# A minibinder at the tyrosine loop of a DUF4158 protein

A loop tyrosine, with acidic residues and a second tyrosine nearby, marks this site on the DUF4158 domain-containing protein from Micromonospora. A helical minibinder of 64 residues faces it with its first two helices.

Target sequence: MTTIEQLERDVWPDPGPDDSFLVRRCTELRRKPLAEFTVEDLRIMFGQQIGVPALLPLAVQVLLCDPLAEGDYYPGDLLSNVLRLPDSAWSSRRAERKRLASVLAELVAGPPFSDPDLRPRDPARLLRDAIVRFLNR

Starting binder: SLSPKKRIFILAVQIGVPIGIILDVLDEKYTEERSRREVMEMIISRLPEEDQEEAREEYEREVA

Computed backbone of the complex, before any changes:
């Protein structure tokens, strides 16, 4: 079973008792078969920008099917993390970026994102703004 | 059905905490042993000091 640890050829030390829950979870996920990754697993790893080269093709597949795929918290919480990736993360994945951009352009043109009255702290407004920034790069 | 983590997330959004702060705390500090009130206090204490008392008042109104 293919894992991030195998693909990167980099074995993180086992977490100690003083390491945070997030360090423990990311260490576990580096050892998890890629085929078993959930949306929440992806949300976590992209939030920390760990294993991105290995996970990005999988995350794009998920988002092309459902750009608002939800981990534990809200619709689009995975997408929100993927949109924060630096442009360099896409350098070997330009075709995938373009396909994702096309889906997101269509998404942002419709409700709820097209609503001009979205409040500044509305999750839909925040995601729309992140999509627009992504599309303009 | 709503998990305890998601209920905390929704409540923190309702009282106006920025999502980034909420998720930083939930991803780092949430455990099943901590009560909702304990986790909410951790979230609120991450706000600028001048915003914390109003956020606590909003929390008490939402849970009333």
């Amino acid at each position: 079973m293919t894992t991030i640890e195998q693909l990167e050829r980099d074995v993180w030390p086992d977490p100690g008792p003083d390491d945070s829950f997030l360090v423990r979870r990311c260490t576990e996920l580096r050892r998890k078969p890629l085929a078993e990754f959930t949306v929440e697993d992806l949300r976590i790893m992209f939030g920390q920008q760990i294993g991105v080269p290995a996970l990005l093709p999988l995350a794009v597949q998920v988002l092309l099917c459902d750009p608002l795929a939800e981990g534990d918290y809200y619709p689009g919480d995975l997408l929100s993390n993927v949109l924060r990736l630096p442009d360099s993360a896409w350098s070997s994945r330009r075709a995938e970026r373009k396909r994702l951009a096309s889906v997101l352009a269509e998404l942002v043109a419709g409700p709820p994102f097209s609503d001009p009255d979205l409040r500044p702290r509305d999750p839909a407004r925040l995601l729309r703004d992140a999509i627009v920034r992504f599309l303009n790069r | 059905s709503l998990s305890p983590k998601k209920r905390i997330f929704i409540l923190a959004v309702q009282i106006g905490v920025p999502i980034g702060i909420i998720l930083d705390v939930l991803d780092e500090k949430y455990t099943e042993e901590r009560s909702r009130r304990e986790v909410m206090e951790m979230i609120i204490s991450r706000l600028p000091e001048e915003d914390q008392e109003e956020a606590r008042e909003e929390y008490e109104r939402e849970v009333a």

All structures and effects described here are computed, and none has been confirmed by experiment. Each variant is made from, and compared with, the working design, meaning the best so far. Mutated residues belong to the binder, and their contact partners to the target.

## The binder's first helix and the target's tyrosine loop

The first variant has asparagine in place of Lys5 and valine in place of Phe9. Lys5 forms a salt bridge with Asp72 and rests against Tyr73, while Phe9 meets Tyr73 and Tyr74. The predicted effect is negative. No reliable pose emerges, perhaps because shorter side chains cannot reach the loop.

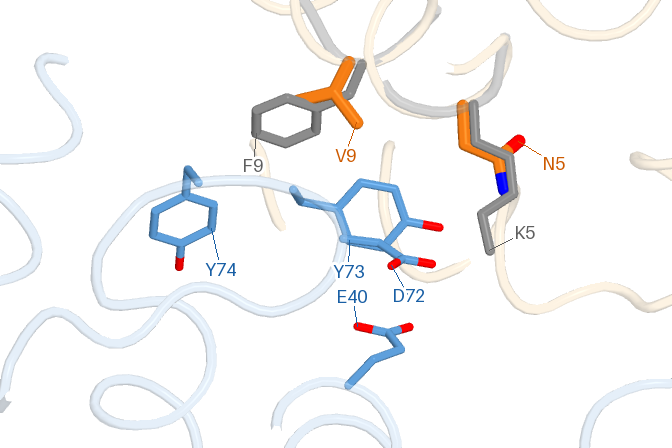
Asparagine in place of Lys5 and valine in place of Phe9, overlaid on the earlier pose, with old side chains gray, new ones orange, and target Asp72, Tyr73 and Tyr74 blue. Dashes in these pictures mark polar contacts in a single prediction; a bond that most other predictions lack is treated as absent in the text.

Methionine in place of Lys6, which pairs with Glu70, accompanies aspartate in place of loop residue Gly16, whose backbone hydrogen-bonds to Arg121. Computed binding goes down. The binder's placement becomes uncertain, possibly through lost charge pairing or a less flexible loop.

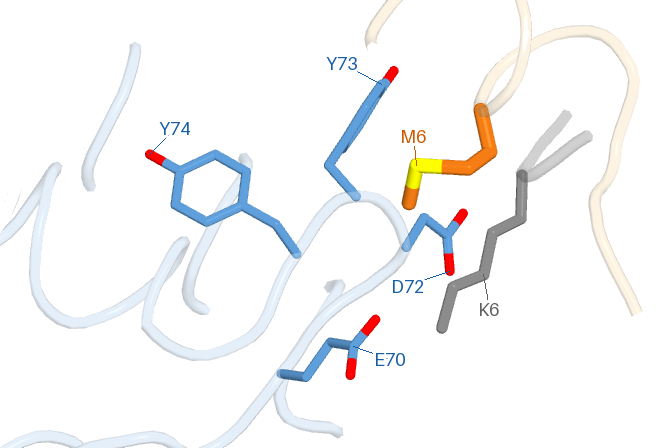
Methionine in place of Lys6, with target Glu70, Asp72 and Tyr73.

Arginine in place of Lys5 and phenylalanine in place of Lys6 alter the partners of Asp72 and Glu70. This variant ranks lower and lacks a dependable pose. Arginine keeps its charge, but phenylalanine cannot form a salt bridge, which may contribute.

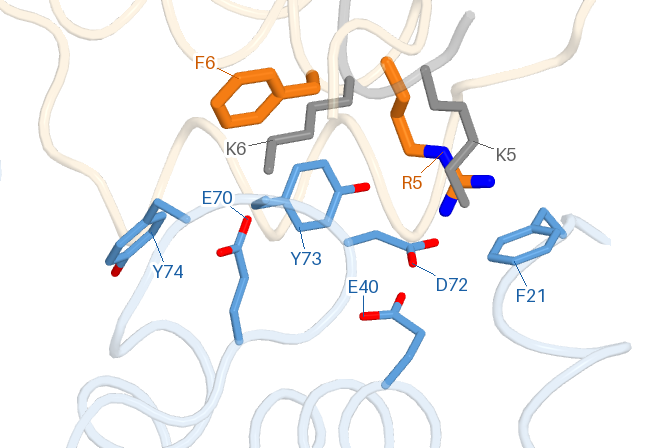
Arginine in place of Lys5 and phenylalanine in place of Lys6, with target Glu70 and Asp72.

Histidine in place of Lys6, the Glu70 partner, comes with valine in place of Leu26, which touches Tyr73 from the second helix. The pair underperforms in silico, leaving its contacts unresolved. A mostly neutral histidine and a shorter valine could each weaken an interaction.

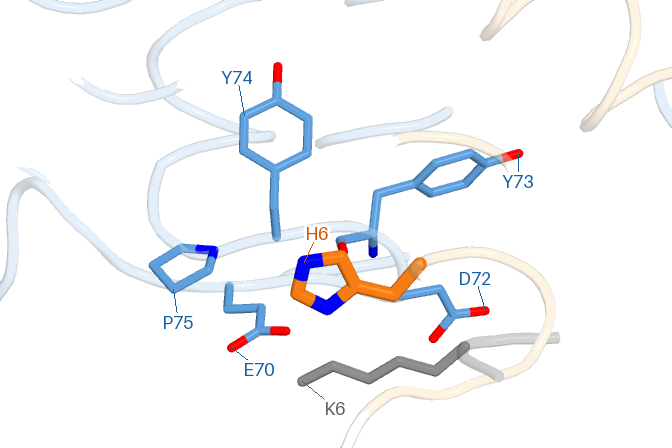
Histidine in place of Lys6, with target Glu70, Tyr73 and Tyr74.

## The binder's second helix and its neighbours

The working design, still the starting sequence, next receives leucine in place of Lys5, tyrosine in place of Leu23 and valine in place of Asp27. Lys5 pairs with Asp72, Leu23 lies against Tyr73, and Asp27 bridges to Arg43 near the like-charged Glu40. Computed binding goes down. No clear pose is found, plausibly because salt bridges are removed.

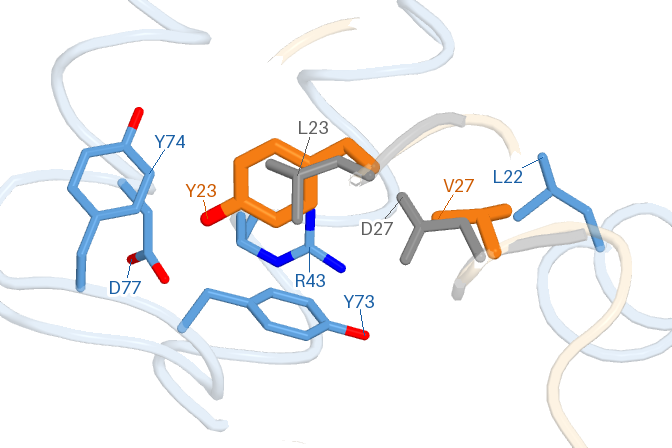
Tyrosine in place of Leu23 and valine in place of Asp27, overlaid on the earlier pose, with target Arg43 and Tyr73.

Tryptophan in place of Leu26 and glutamate in place of Asp27 enlarge the side chains meeting Tyr73 and Arg43. The variant ranks lower. Its docking is uncertain, and with charge preserved, the extra bulk or reach may be responsible.

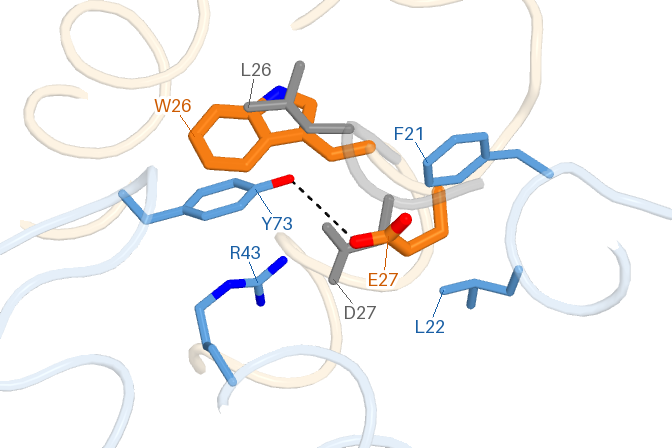
Tryptophan in place of Leu26 and glutamate in place of Asp27, with target Arg43 and Tyr73.

Tyrosine in place of Gly16 and tryptophan in place of Leu23 bring rings to positions that contact Arg121 and Tyr73, respectively. The predicted effect is negative. The complex is poorly defined, and either loop strain or crowding could be the cause.

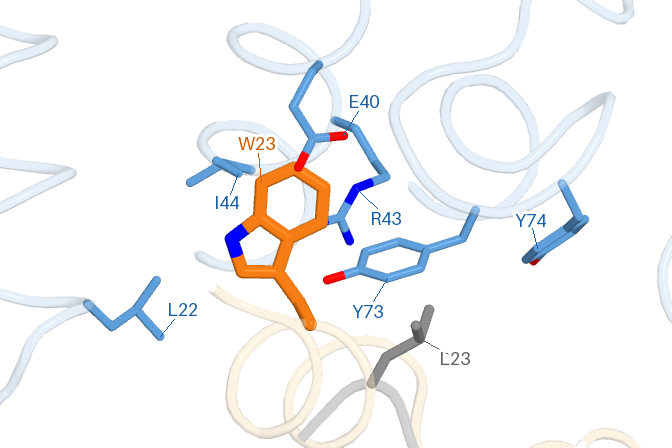
Tryptophan in place of Leu23, overlaid on the earlier pose, with target Arg43, Tyr73 and Tyr74.

Another variant combines arginine in place of Lys6, histidine in place of Phe9 and phenylalanine in place of Leu26. The original residues meet Glu70, both loop tyrosines, and Tyr73, respectively. It underperforms in silico, with no trustworthy pose. Histidine's polarity may suit the tyrosines poorly, although its effect is not isolated.

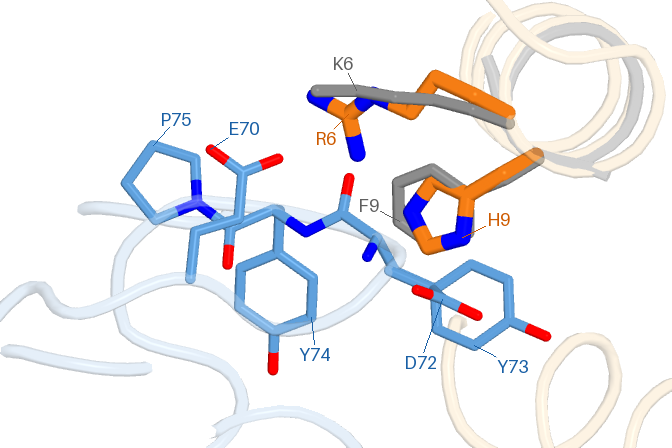
Arginine in place of Lys6 and histidine in place of Phe9, overlaid on the earlier pose, with target Glu70, Tyr73 and Tyr74.

Methionine in place of Lys6 returns, now with isoleucine in place of Leu26, changing partners of Glu70 and Tyr73. Computed binding goes down, and the contacts cannot be assigned. Every variant replacing Lys6 ranks lower, suggesting a preference for lysine, though each carries other mutations.

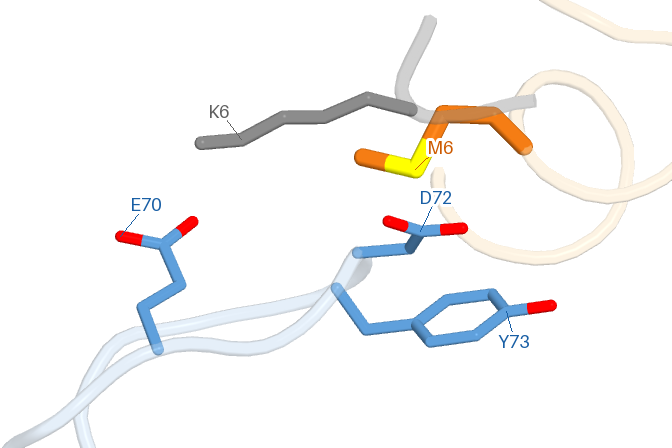
Methionine in place of Lys6, with target Glu70, Asp72 and Tyr73.

Next come valine in place of Ile19, isoleucine in place of Leu23 and methionine in place of Leu47. Ile19 sits against Pro123 and Leu126, Leu23 touches Tyr73, and loop residue Leu47 has no stable partner. The variant ranks far higher and becomes the working design. Val19 retains Leu126, Ile23 retains Tyr73, and Met47 remains without a partner, while binder Asp27 gains a hydrogen bond to Tyr73. Modest reshaping of the nonpolar face may seat the second helix better, but no single mutation can be credited.

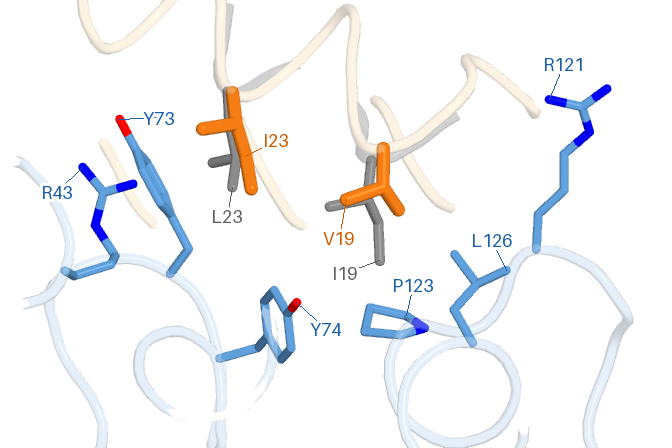
Valine in place of Ile19 and isoleucine in place of Leu23, with target Tyr73, Pro123 and Leu126.

## The face shared by the first two helices

Methionine in place of Phe9 and tyrosine in place of Val19 change the residues lying against the loop tyrosines and Leu126. The predicted effect is strongly negative. No reliable pose remains, perhaps because a useful ring is lost or a new one crowds the interface.

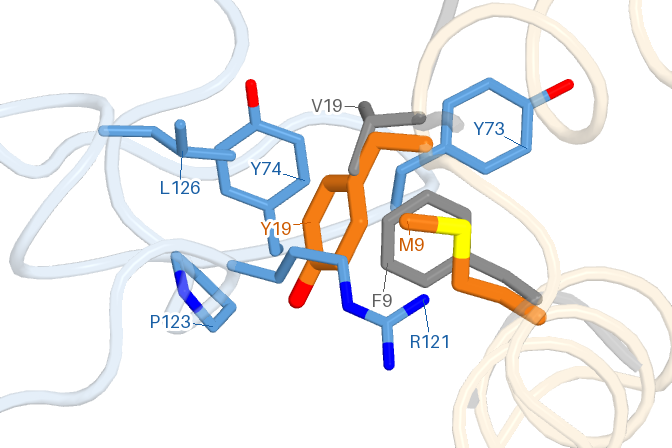
Methionine in place of Phe9 and tyrosine in place of Val19, with target Tyr73, Tyr74 and Leu126.

Arginine in place of Lys5, which contacts Asp72 and Tyr73, is then paired with methionine in place of Phe9, which contacts both tyrosines. Computed binding goes down sharply. Arg5 keeps the salt bridge and the Tyr73 contact but approaches the target's positive Arg43, while Met9 holds Tyr73 and loses Tyr74. Repulsion and reduced aromatic packing are both plausible causes.

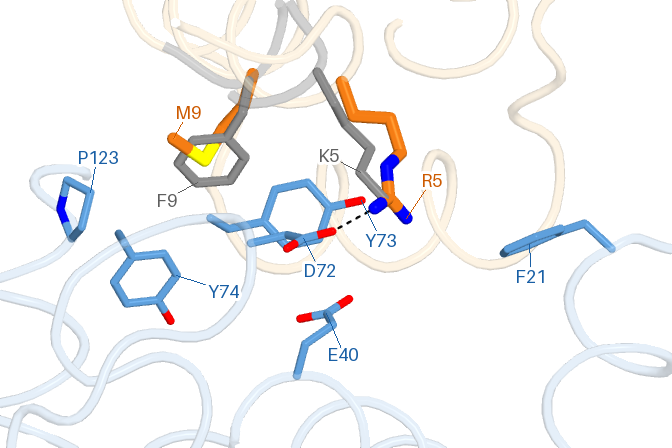
Arginine in place of Lys5 and methionine in place of Phe9, with target Asp72, Tyr73 and Tyr74.

Phenylalanine in place of Leu26, a Tyr73 contact, accompanies arginine in place of Glu28, which only grazes Phe21 and Leu22. The variant underperforms heavily in silico, and its placement is unresolved. All variants replacing Leu26 rank lower, consistent with a preference for leucine's shape, though none tests it alone.

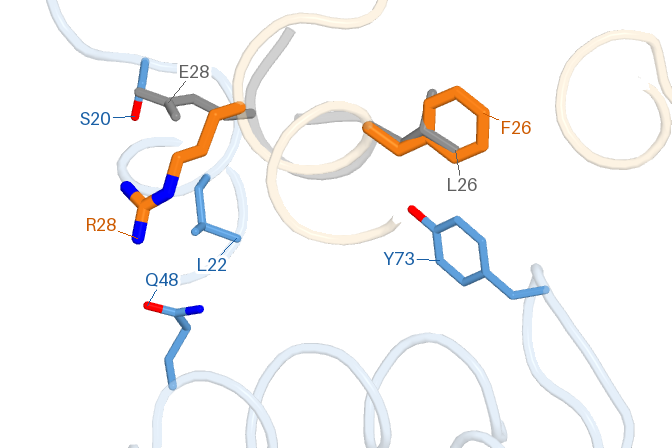
Phenylalanine in place of Leu26 and arginine in place of Glu28, with target Leu22 and Tyr73.

Histidine in place of Lys5, isoleucine in place of Val13 and alanine in place of Ile23 are introduced together. Lys5 meets Asp72 and Tyr73, Val13 brushes Arg121 and Pro123, and Ile23 leans on Tyr73. This variant ranks far lower, without a clear pose. Lost charge and thinner packing around Tyr73 may both contribute.

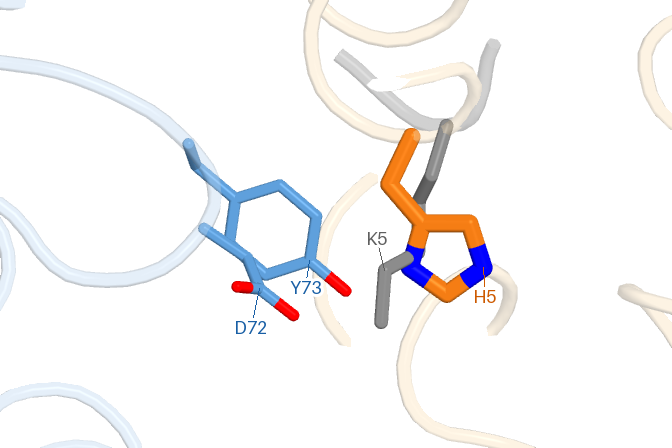
Histidine in place of Lys5, overlaid on the earlier pose, with target Asp72 and Tyr73.

## The periphery of the interface

Asparagine in place of Asp24, in the second helix, and methionine in place of Val39, in the third, alter residues with no persistent target contact. Computed binding goes up, and both mutations join the working design. Neither new residue engages the target, but binder Val19 now reaches Pro123, suggesting an indirect adjustment of packing.

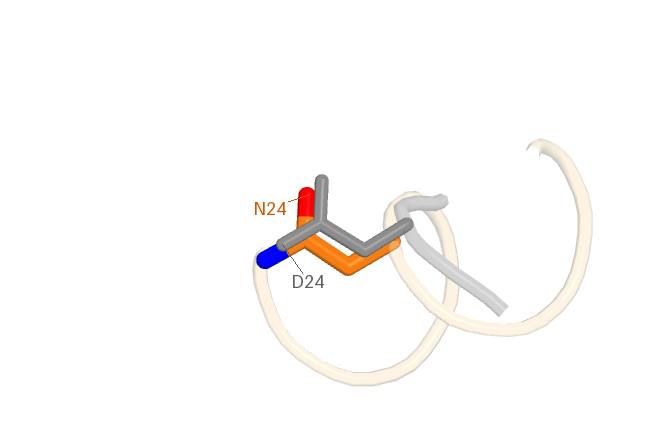
Asparagine in place of Asp24, with no target residue close enough to draw.

Glutamine in place of both Arg36 and Ser45 changes third-helix positions that lack a regular target partner. The predicted effect is about neutral, and the working design stands. Neither glutamine gains a contact, which may explain the similar ranking.

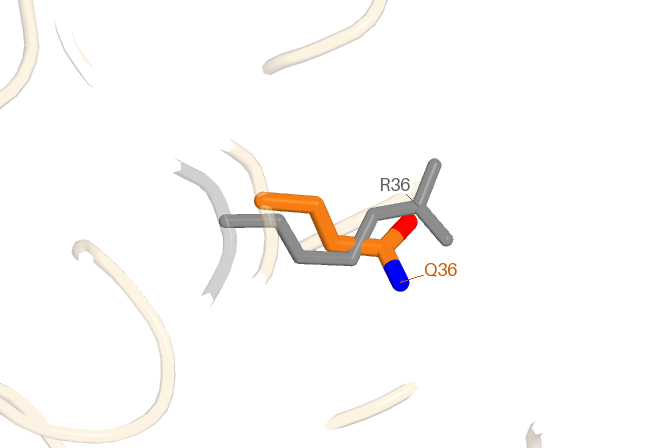
Glutamine in place of Arg36, with no target residue nearby.

Lysine in place of Gln14, glutamine in place of Ser45 and arginine in place of Glu58 affect the first, third and fourth helices, at positions without lasting target contacts. The variant underperforms in silico and is set aside. Arg58 lies near the target's Arg121, so repulsion is a possible reason.

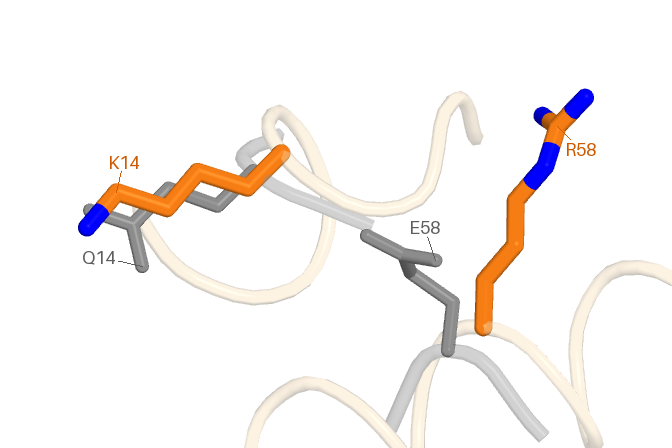
Lysine in place of Gln14 and arginine in place of Glu58, with no target residue drawn.

Proline in place of Leu2, in the N-terminal loop, comes with glutamine in place of Arg36; neither original residue consistently touches the target. The variant outperforms the working design in silico, and both mutations are kept. The new residues also lack stable partners, so contacts do not explain the gain. The earlier neutral result with Gln36 points tentatively to Pro2, which might stiffen the approach to the first helix.

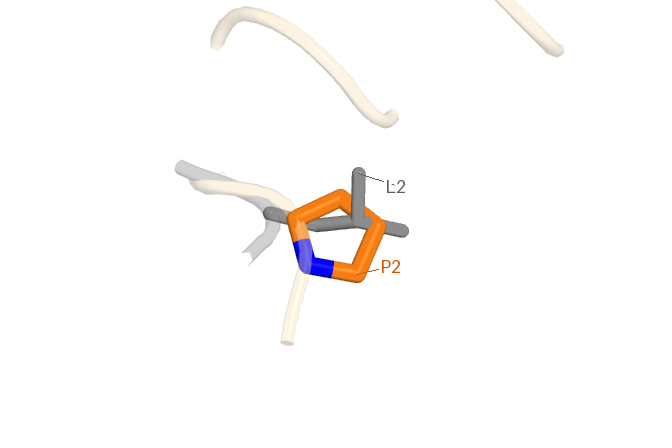
Proline in place of Leu2, with no target residue nearby.

## The whole interface

This last variant is the best overall, ranking far higher than the start, and its interface is predicted with confidence. It carries Pro2, Val19, Ile23, Asn24, Gln36, Met39 and Met47.

Final binder: SPSPKKRIFILAVQIGVPVGIIINVLDEKYTEERSQREMMEMIISRMPEEDQEEAREEYEREVA

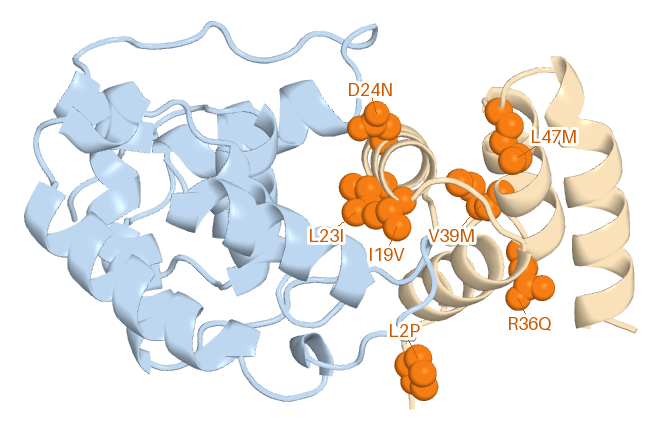
The final complex, with the target pale blue, the binder pale orange, and side chains that differ from the start as orange spheres.

The predictions favor a binder that surrounds target Tyr73 with an aromatic Phe9, aliphatic Ile23 and Leu26, and a hydrogen bond from Asp27. In the final model, Phe9 also reaches target Tyr74 and Pro123. Binder Lys5, Lys6 and Asp27 supply complementary charges for target Asp72, Glu70 and Arg43, respectively. At the edges, the binder's small, nonpolar Val19 meets target Leu126, and its Thr31 meets target Phe21.

Because mutations always come in groups, individual preferences remain inferences. The predictions favor keeping the lysines and the phenylalanine ring while making only modest aliphatic changes at binder positions 19 and 23. They disfavor bulky rings at binder positions 16, 19, 23 and 26, the loss of salt bridges, and added positive charge close to target Arg43 or Arg121.